# Shaping a nanobody against a gastropod fatty-acid binding protein

The surface this nanobody covers has a greasy helical patch, a loop bearing aromatic side chains, and another loop with an exposed aspartate. It belongs to a cytosolic fatty-acid binding domain-containing protein from Gastropoda. However plausible they look, all the structures and binding effects here are computed, not measured.

Target sequence: MDEIKEKFCGKWKLDRSENFDEFLKEMGVNFLVRKMAGSSKPEQEIRVDDDTIVVSTKAGFWNKESRMKLNEEFEEDRDGVKMKCFGKYENGVIIIDNTPIDKPDFKPQKVTREIIDNELVMIMNVGDGYLICKRYFKRLP

Starting nanobody: QVQLVESGGGLVQPGRSLRLSCAASGYTGTFQQMAWYRQAPGKQRELVASIFGKGLALYADSVKGRFTISRDNGKNTVYLQMNSLKPEDTAVYYCNVGLGIYWGQGTQVTVSS

Numbering runs sequentially along each chain, without an antibody scheme. Of the binder's three recognition loops, CDR1 starts against target Trp62, Asp77, Asp79 and Gly80. CDR2 covers the target's helical Leu32, Val33 and Met36 and its aromatic Phe61 and Trp62, while CDR3 reaches from target Asp79 to Lys103 and Phe106. Each variant is made from the best design so far, the parent.

1. F31K, A35T and Y102G come first. Binder Phe31 rests on target Asp79, framework Ala35 grazes target Asn30, and binder Tyr102 lies against target Gly80 and Lys103, hydrogen-bonding to the glycine's backbone. Set against the parent, the variant's predicted binding is far inferior. No reliable pose emerges, perhaps because aromatic support around the aspartate loop is gone. The starting design stays.

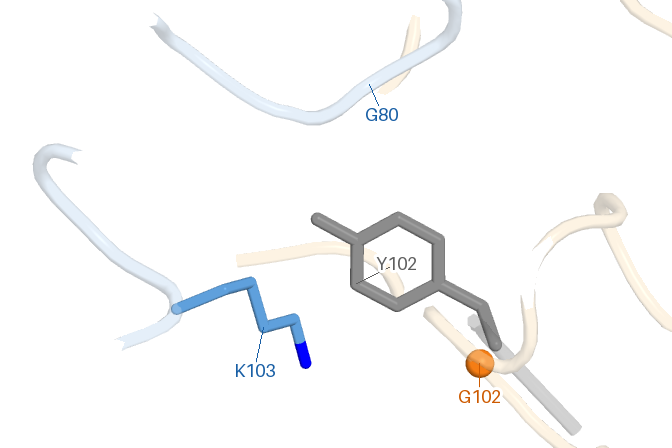
Y102G on the parent's pose near target Gly80 and Lys103, with the old side chain gray, the new one orange and target residues blue. In every panel, a dashed line is a polar contact in that particular model; the text goes by what most predictions agree on, which may be fewer bonds.

2. L58I, Y59F and I101V alter CDR2 and CDR3. Binder Leu58 covers the helical patch, Tyr59 skims target Leu32, and binder Ile101 meets target Val81, Lys103 and Phe106. The mutations compromise predicted affinity and are dropped. Ile58 and Phe59 keep their predecessors' contacts, but the shorter Val101 misses target Phe106. Binder Ser50 also loses its hydrogen bond to target Asn30, and binder Leu99 its packing on target Asp79, so small losses may add up.

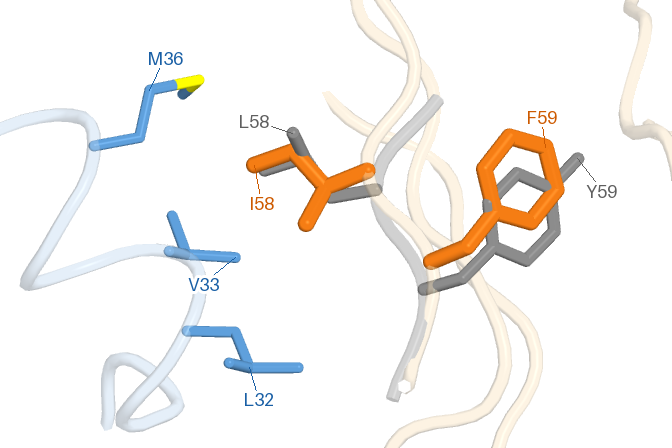
L58I and Y59F beside target Leu32, Val33 and Met36.

3. G98L and L99P change CDR3, where Gly98 brushes target Asp79 and binder Leu99 leans on it. The pair likely disfavors complex formation strongly, and the parent stays. There is no trustworthy pose to inspect, but replacing flexible glycine and adding rigid proline could distort the loop.

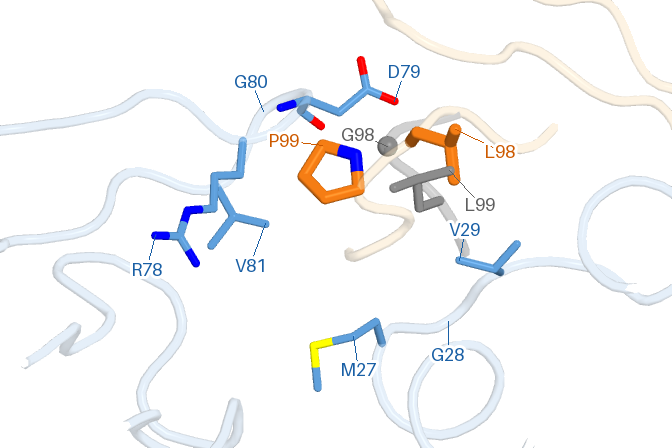
L99P and G98L on the parent's pose, near target Gly28 and Asp79.

4. Y27R and G100Q change CDR1 and CDR3. Binder Tyr27 packs and hydrogen-bonds with target Asp77 and Gly80, while binder Gly100 hardly reaches target Gly28. Relative to the parent, the modelled interaction is stronger, and both mutations are kept. Arg27 finds no lasting contact, but Gln100 settles on target Gly28, and binder Gln33 gains hydrogen bonds to target Gly28 and Asn30. That polar network may outweigh the lost tyrosine contacts.

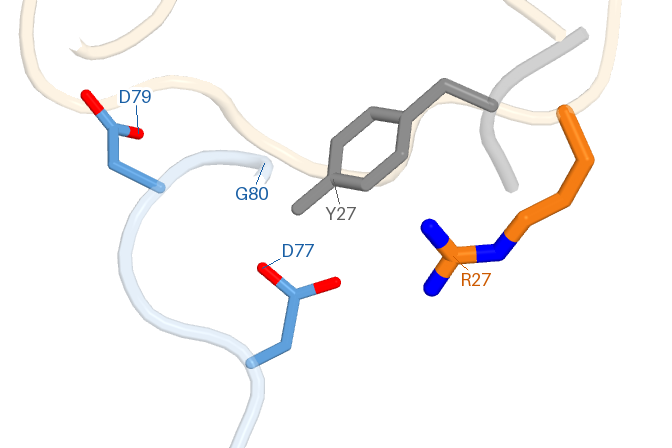
Y27R near target Asp77, Asp79 and Gly80.

5. Q32L, L58V and Q100A touch all three loops. Binder Gln32 contacts target Trp62 and Asp79, binder Leu58 covers target Leu32 and Val33, and binder Gln100 meets target Gly28. If tested, this variant should come out far behind the parent, so it is set aside. It has no dependable pose, and the contacts cannot say which mutation is responsible.

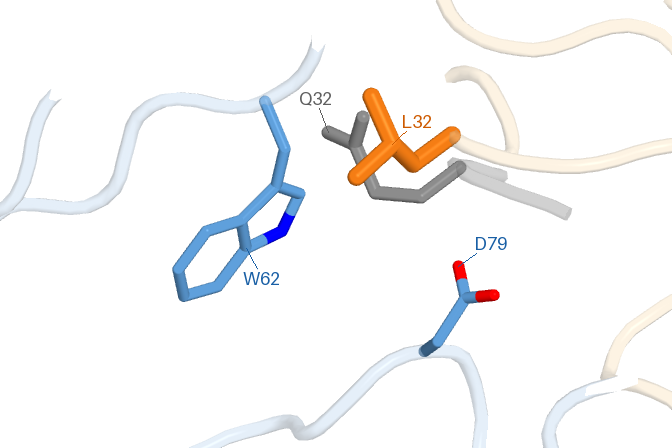
Q32L on the parent's pose, beside target Trp62 and Asp79.

6. S50G and G53E in CDR2 accompany L99F. Binder Ser50 hydrogen-bonds to target Asn30, and binder Gly53 skims target Phe61. Binder Leu99 touches target Gly28, Asp79 and Phe106, pairing backbones with the aspartate. The variant is predicted to be a much looser binder and is dropped. Its placement is uncertain; losing the serine hydroxyl or putting a charge beside the aromatic loop could be the cause.

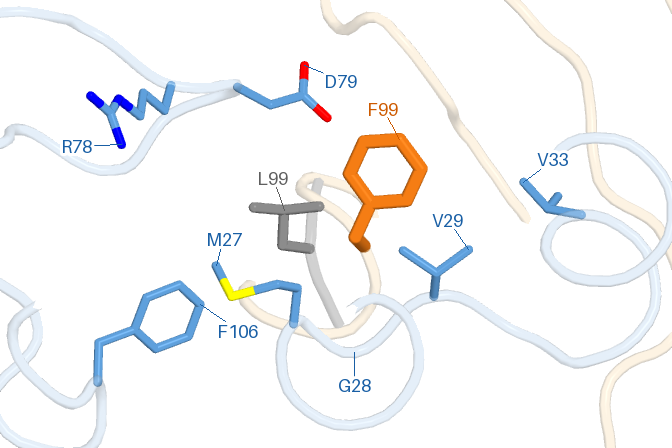
L99F among target Met27, Gly28, Val29, Asp79 and Phe106.

7. L56S is paired with L99F. Leu56 in CDR2 lies across target Met36 and Phe61, and binder Leu99 sits between target Gly28 and Asp79. Computed binding proves far inferior to that of the parent, which stays. No clear pose forms. Serine may be too small and polar for that greasy spot, though its effect cannot be separated from the phenylalanine's.

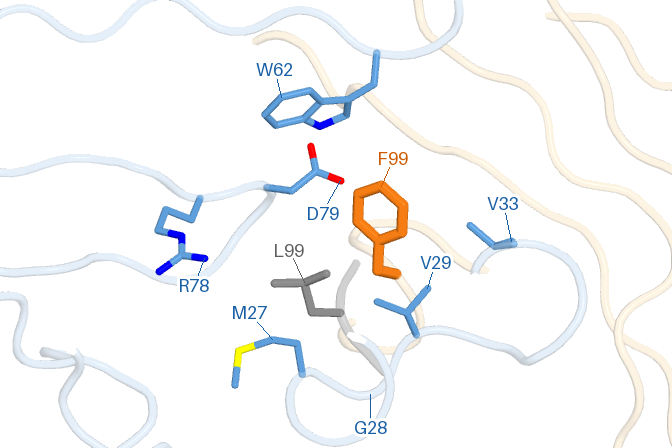
L99F near target Met27, Val29, Trp62 and Asp79.

8. T30K, Q32L and L99V surround target Asp79, which binder Thr30 grazes and binder Gln32 and Leu99 hold through their backbones. The mutations leave predicted affinity about the same and are not kept. Lys30 has no stable partner, binder Leu32 lacks the contact with target Trp62, and Val99 trades packing on target Asp79 for Met27. The backbone hydrogen bonds survive, which may explain the tolerance.

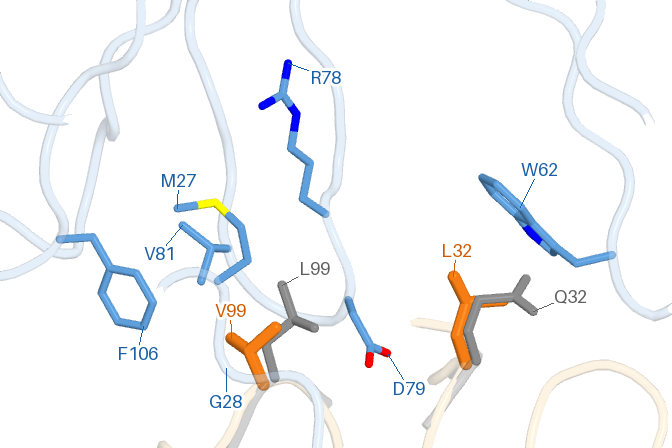
L99V and Q32L with target Met27, Trp62, Asp79 and Phe106.

9. F52M, Y59F and G98N come next. Phe52 in CDR2 nestles among target Val33, Phe61 and Trp62, whereas binder Tyr59 and Gly98 only brush the target. The modelled interaction becomes much weaker, with no credible pose, and the parent stands. A flexible methionine may be a poor substitute for a flat ring among aromatics, although the glycine replacement is also suspect.

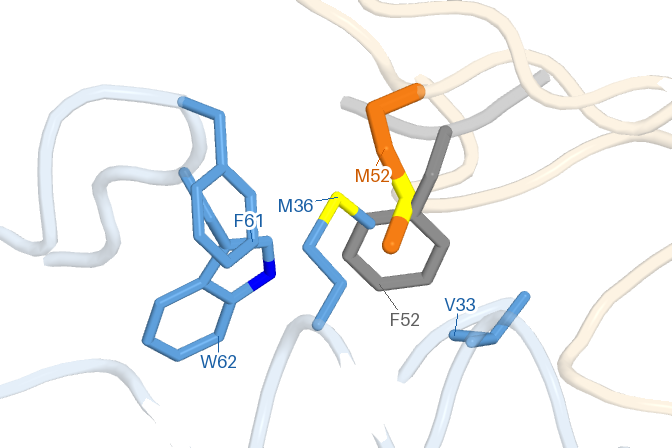
F52M beside target Val33, Met36, Phe61 and Trp62.

10. Q32L, Q100A and I101S change CDR1 and CDR3. Binder Gln32 touches target Trp62 and Asp79, binder Gln100 touches target Gly28, and binder Ile101 spans target Val81, Lys103 and Phe106. The set likely favors complex formation and becomes the parent. Binder Leu32 keeps the old contacts and Ser101 lets go, but Ala100 now pairs backbones with target Asp79 and lies against Gly80 and Lys103. Binder Leu99 adds a hydrogen bond to target Asp79 and swaps target Phe106 for Val29. Smaller side chains may let CDR3 seat its backbone better.

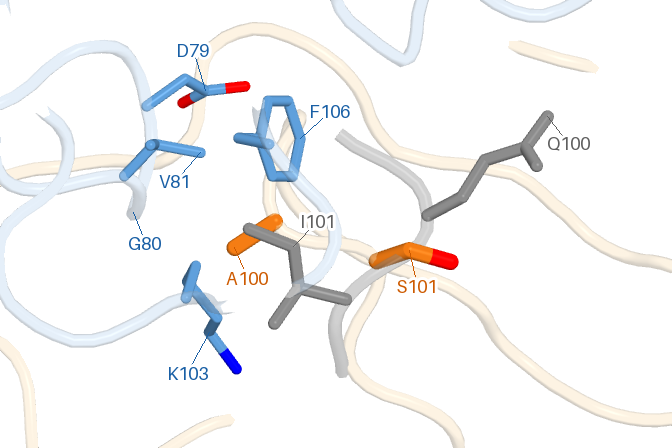
Q100A and I101S, with the old binder laid onto the new pose, near target Asp79, Gly80 and Lys103.

11. L32I, F52W and G98L are combined. Binder Leu32 and Phe52 both touch target Trp62, and binder Gly98 sits at the edge of target Asp79. In a test, this variant should trail the parent badly, so it is dropped. It finds no convincing pose, possibly because extra bulk at binder positions 52 and 98 crowds the interface.

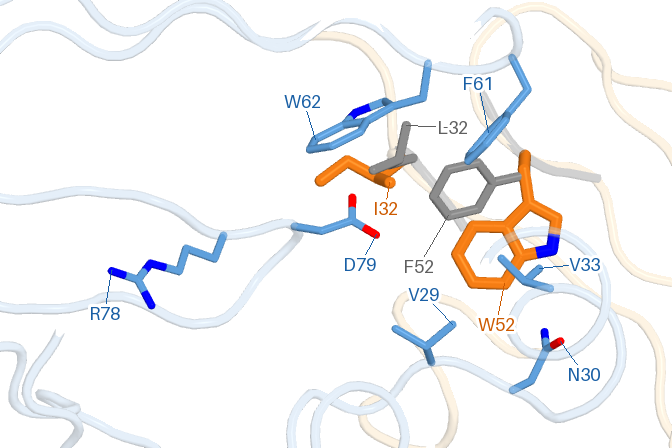
L32I and F52W on the parent's pose, near target Phe61, Trp62 and Asp79.

12. L32K, F52I and A100E replace the binder's leucine on target Trp62 and Asp79, its ring against the aromatic loop, and its alanine on target Gly80 and Lys103. The prediction is a far looser binder with no settled pose, and the parent remains. Partly burying new charges could be costly, as could losing the ring.

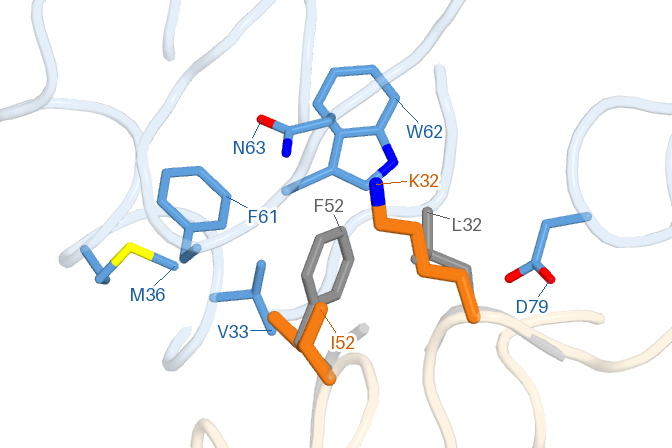
L32K and F52I on the parent's pose, beside target Val33, Phe61, Trp62 and Asp79.

13. F31K, S50W and G98K follow. Binder Phe31 rests on target Asp79, binder Gly98 grazes it, and binder Ser50 hydrogen-bonds to target Asn30. Against the parent, predicted binding is far poorer, and nothing is kept. Lysines near an aspartate sound attractive, yet no reliable pose appears. The small residues' sites may lack room for tryptophan and lysine.

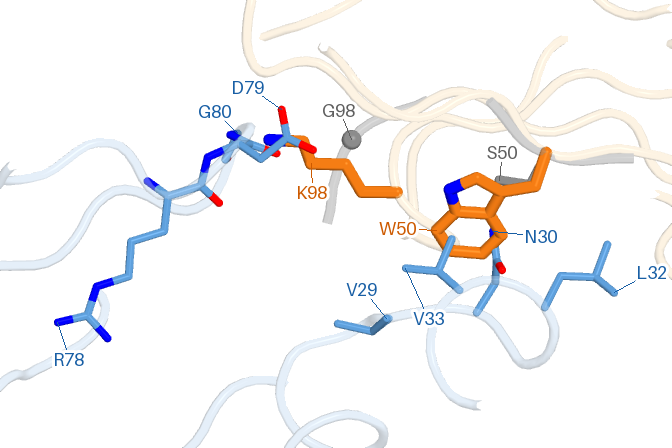
S50W and G98K on the parent's pose, near target Asn30, Leu32 and Asp79.

14. R27E joins G98L and L99P. In this parent, Arg27 forms a salt bridge with target Asp77, while binder Gly98 lies near target Asp79 and binder Leu99 hydrogen-bonds to it. The mutations severely compromise predicted affinity and are discarded. As in variant 3, the pose is unresolved, which points to the shared CDR3 pair; repulsion between glutamate and target Asp77 may add to the damage.

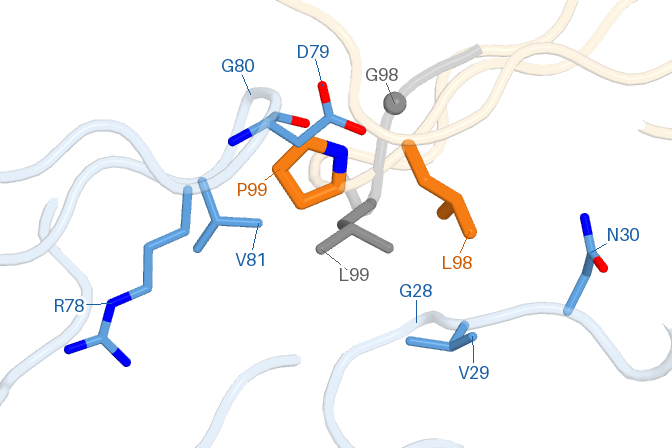
L99P and G98L on the parent's pose, by target Gly28, Val29 and Asp79.

15. R27Y, Q33N and L99V are tried together. Binder Arg27 pairs with target Asp77, binder Gln33 hydrogen-bonds to target Gly28 and Asn30, and binder Leu99 spans target Gly28, Val29 and Asp79. The computed interaction is weaker, so the parent stays. Tyr27 regains its original contacts, but Asn33 and Val99 hold only target Asp79. Each is a carbon shorter and probably fails to bridge to the target's Gly28 loop.

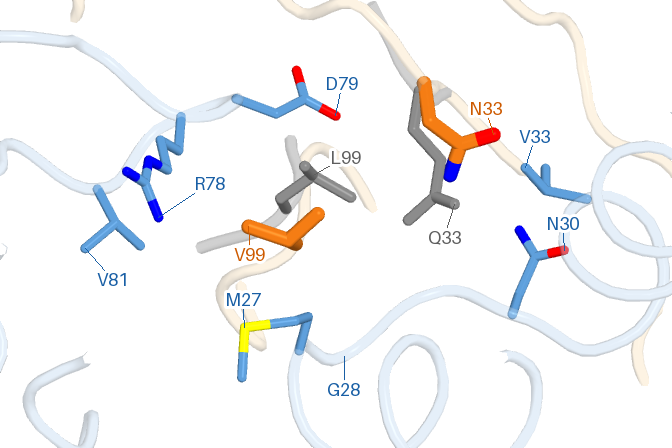
L99V and Q33N with target Gly28, Asn30 and Asp79.

16. S50H, L99M and A100T alter the binder's serine on target Asn30 and the CDR3 residues whose backbones grip target Asp79. They likely disfavor complex formation heavily and are dropped. His50 keeps the hydrogen bond, and Met99 shifts to target Met27 and Phe106. Thr100 loses its backbone pairing, while binder Gln33 slips from target Gly28 and Val29. New contacts apparently fail to repay those losses.

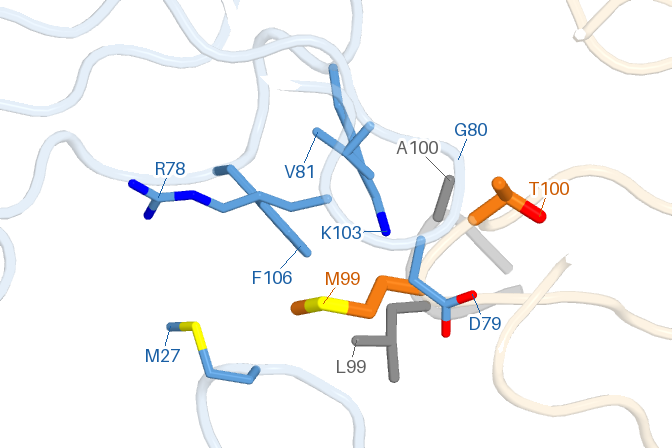
L99M and A100T near target Met27, Asp79, Gly80 and Phe106.

17. R27Y, L58V and L99F change the binder's salt bridge to target Asp77, its leucine on the helical patch, and its leucine between target Gly28, Val29 and Asp79. If tested, this variant should come out ahead, and it becomes the parent. Tyr27 hydrogen-bonds to target Asp77 and Gly80, binder Val58 still covers the patch, and Phe99 adds target Met27 to the leucine's contacts. Binder Lys54 also gains packing on target Phe61. Broader packing may explain the gain, but each mutation has appeared in a losing variant, so context seems to matter.

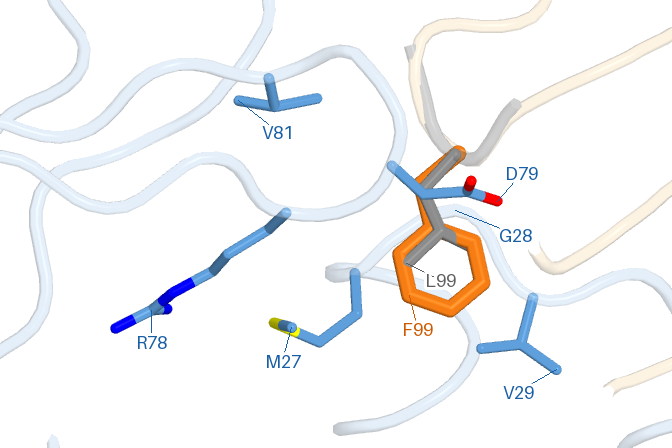
L99F among target Met27, Gly28, Val29 and Asp79.

18. Y27R and F99P replace the binder's tyrosine on target Asp77 and Gly80 and its phenylalanine between target Met27 and Asp79. The variant is predicted to bind much more loosely, and the parent stands. Arg27 keeps only target Gly80, and binder positions 32, 33, 99 and 100 all lose backbone hydrogen bonds to target Asp79. Proline has no backbone NH to donate and restricts the loop's shape, which plausibly unravels the network.

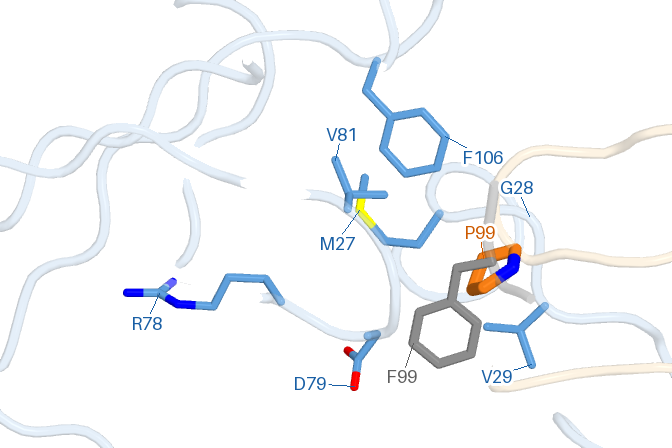
F99P beside target Met27, Gly28, Val29 and Asp79.

The best design is variant 17, predicted to bind far better than the start, with a confidently modelled interface. Its net mutations are Q32L, L58V, L99F, G100A and I101S.

Final nanobody: QVQLVESGGGLVQPGRSLRLSCAASGYTGTFLQMAWYRQAPGKQRELVASIFGKGLAVYADSVKGRFTISRDNGKNTVYLQMNSLKPEDTAVYYCNVGFASYWGQGTQVTVSS

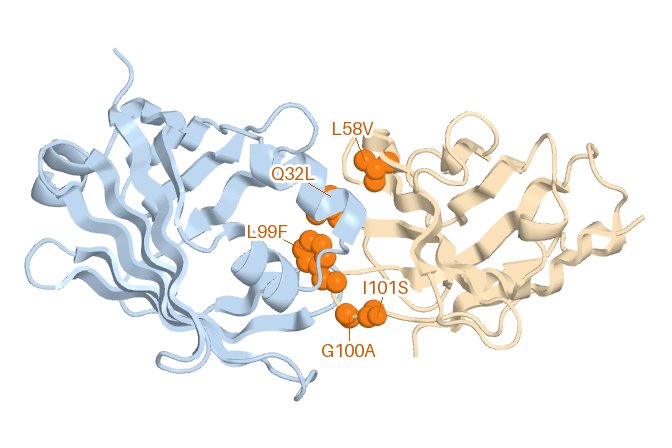
The final complex, with the target pale blue, the binder pale orange and side chains that differ from the start as orange spheres.

The predictions favor a binder that holds target Asp79 with backbone hydrogen bonds from positions 32, 33, 99 and 100. In the best combination, binder position 99 has an aromatic ring reaching target Met27, positions 100 and 101 are small, and Gln33 is long enough to hydrogen-bond to the target's Gly28 loop. Binder Tyr27 engages target Asp77, although arginine also serves in some contexts.

In CDR2, they favor a small hydroxyl at position 50 for target Asn30, phenylalanine at 52 against target Phe61 and Trp62, and aliphatic side chains at 56 and 58 over the helical patch. No mutation is tested alone, so the warnings are inferences too: avoid proline at binder position 99, shortening Gln33, and replacing Gly98, Ser50 or Phe52.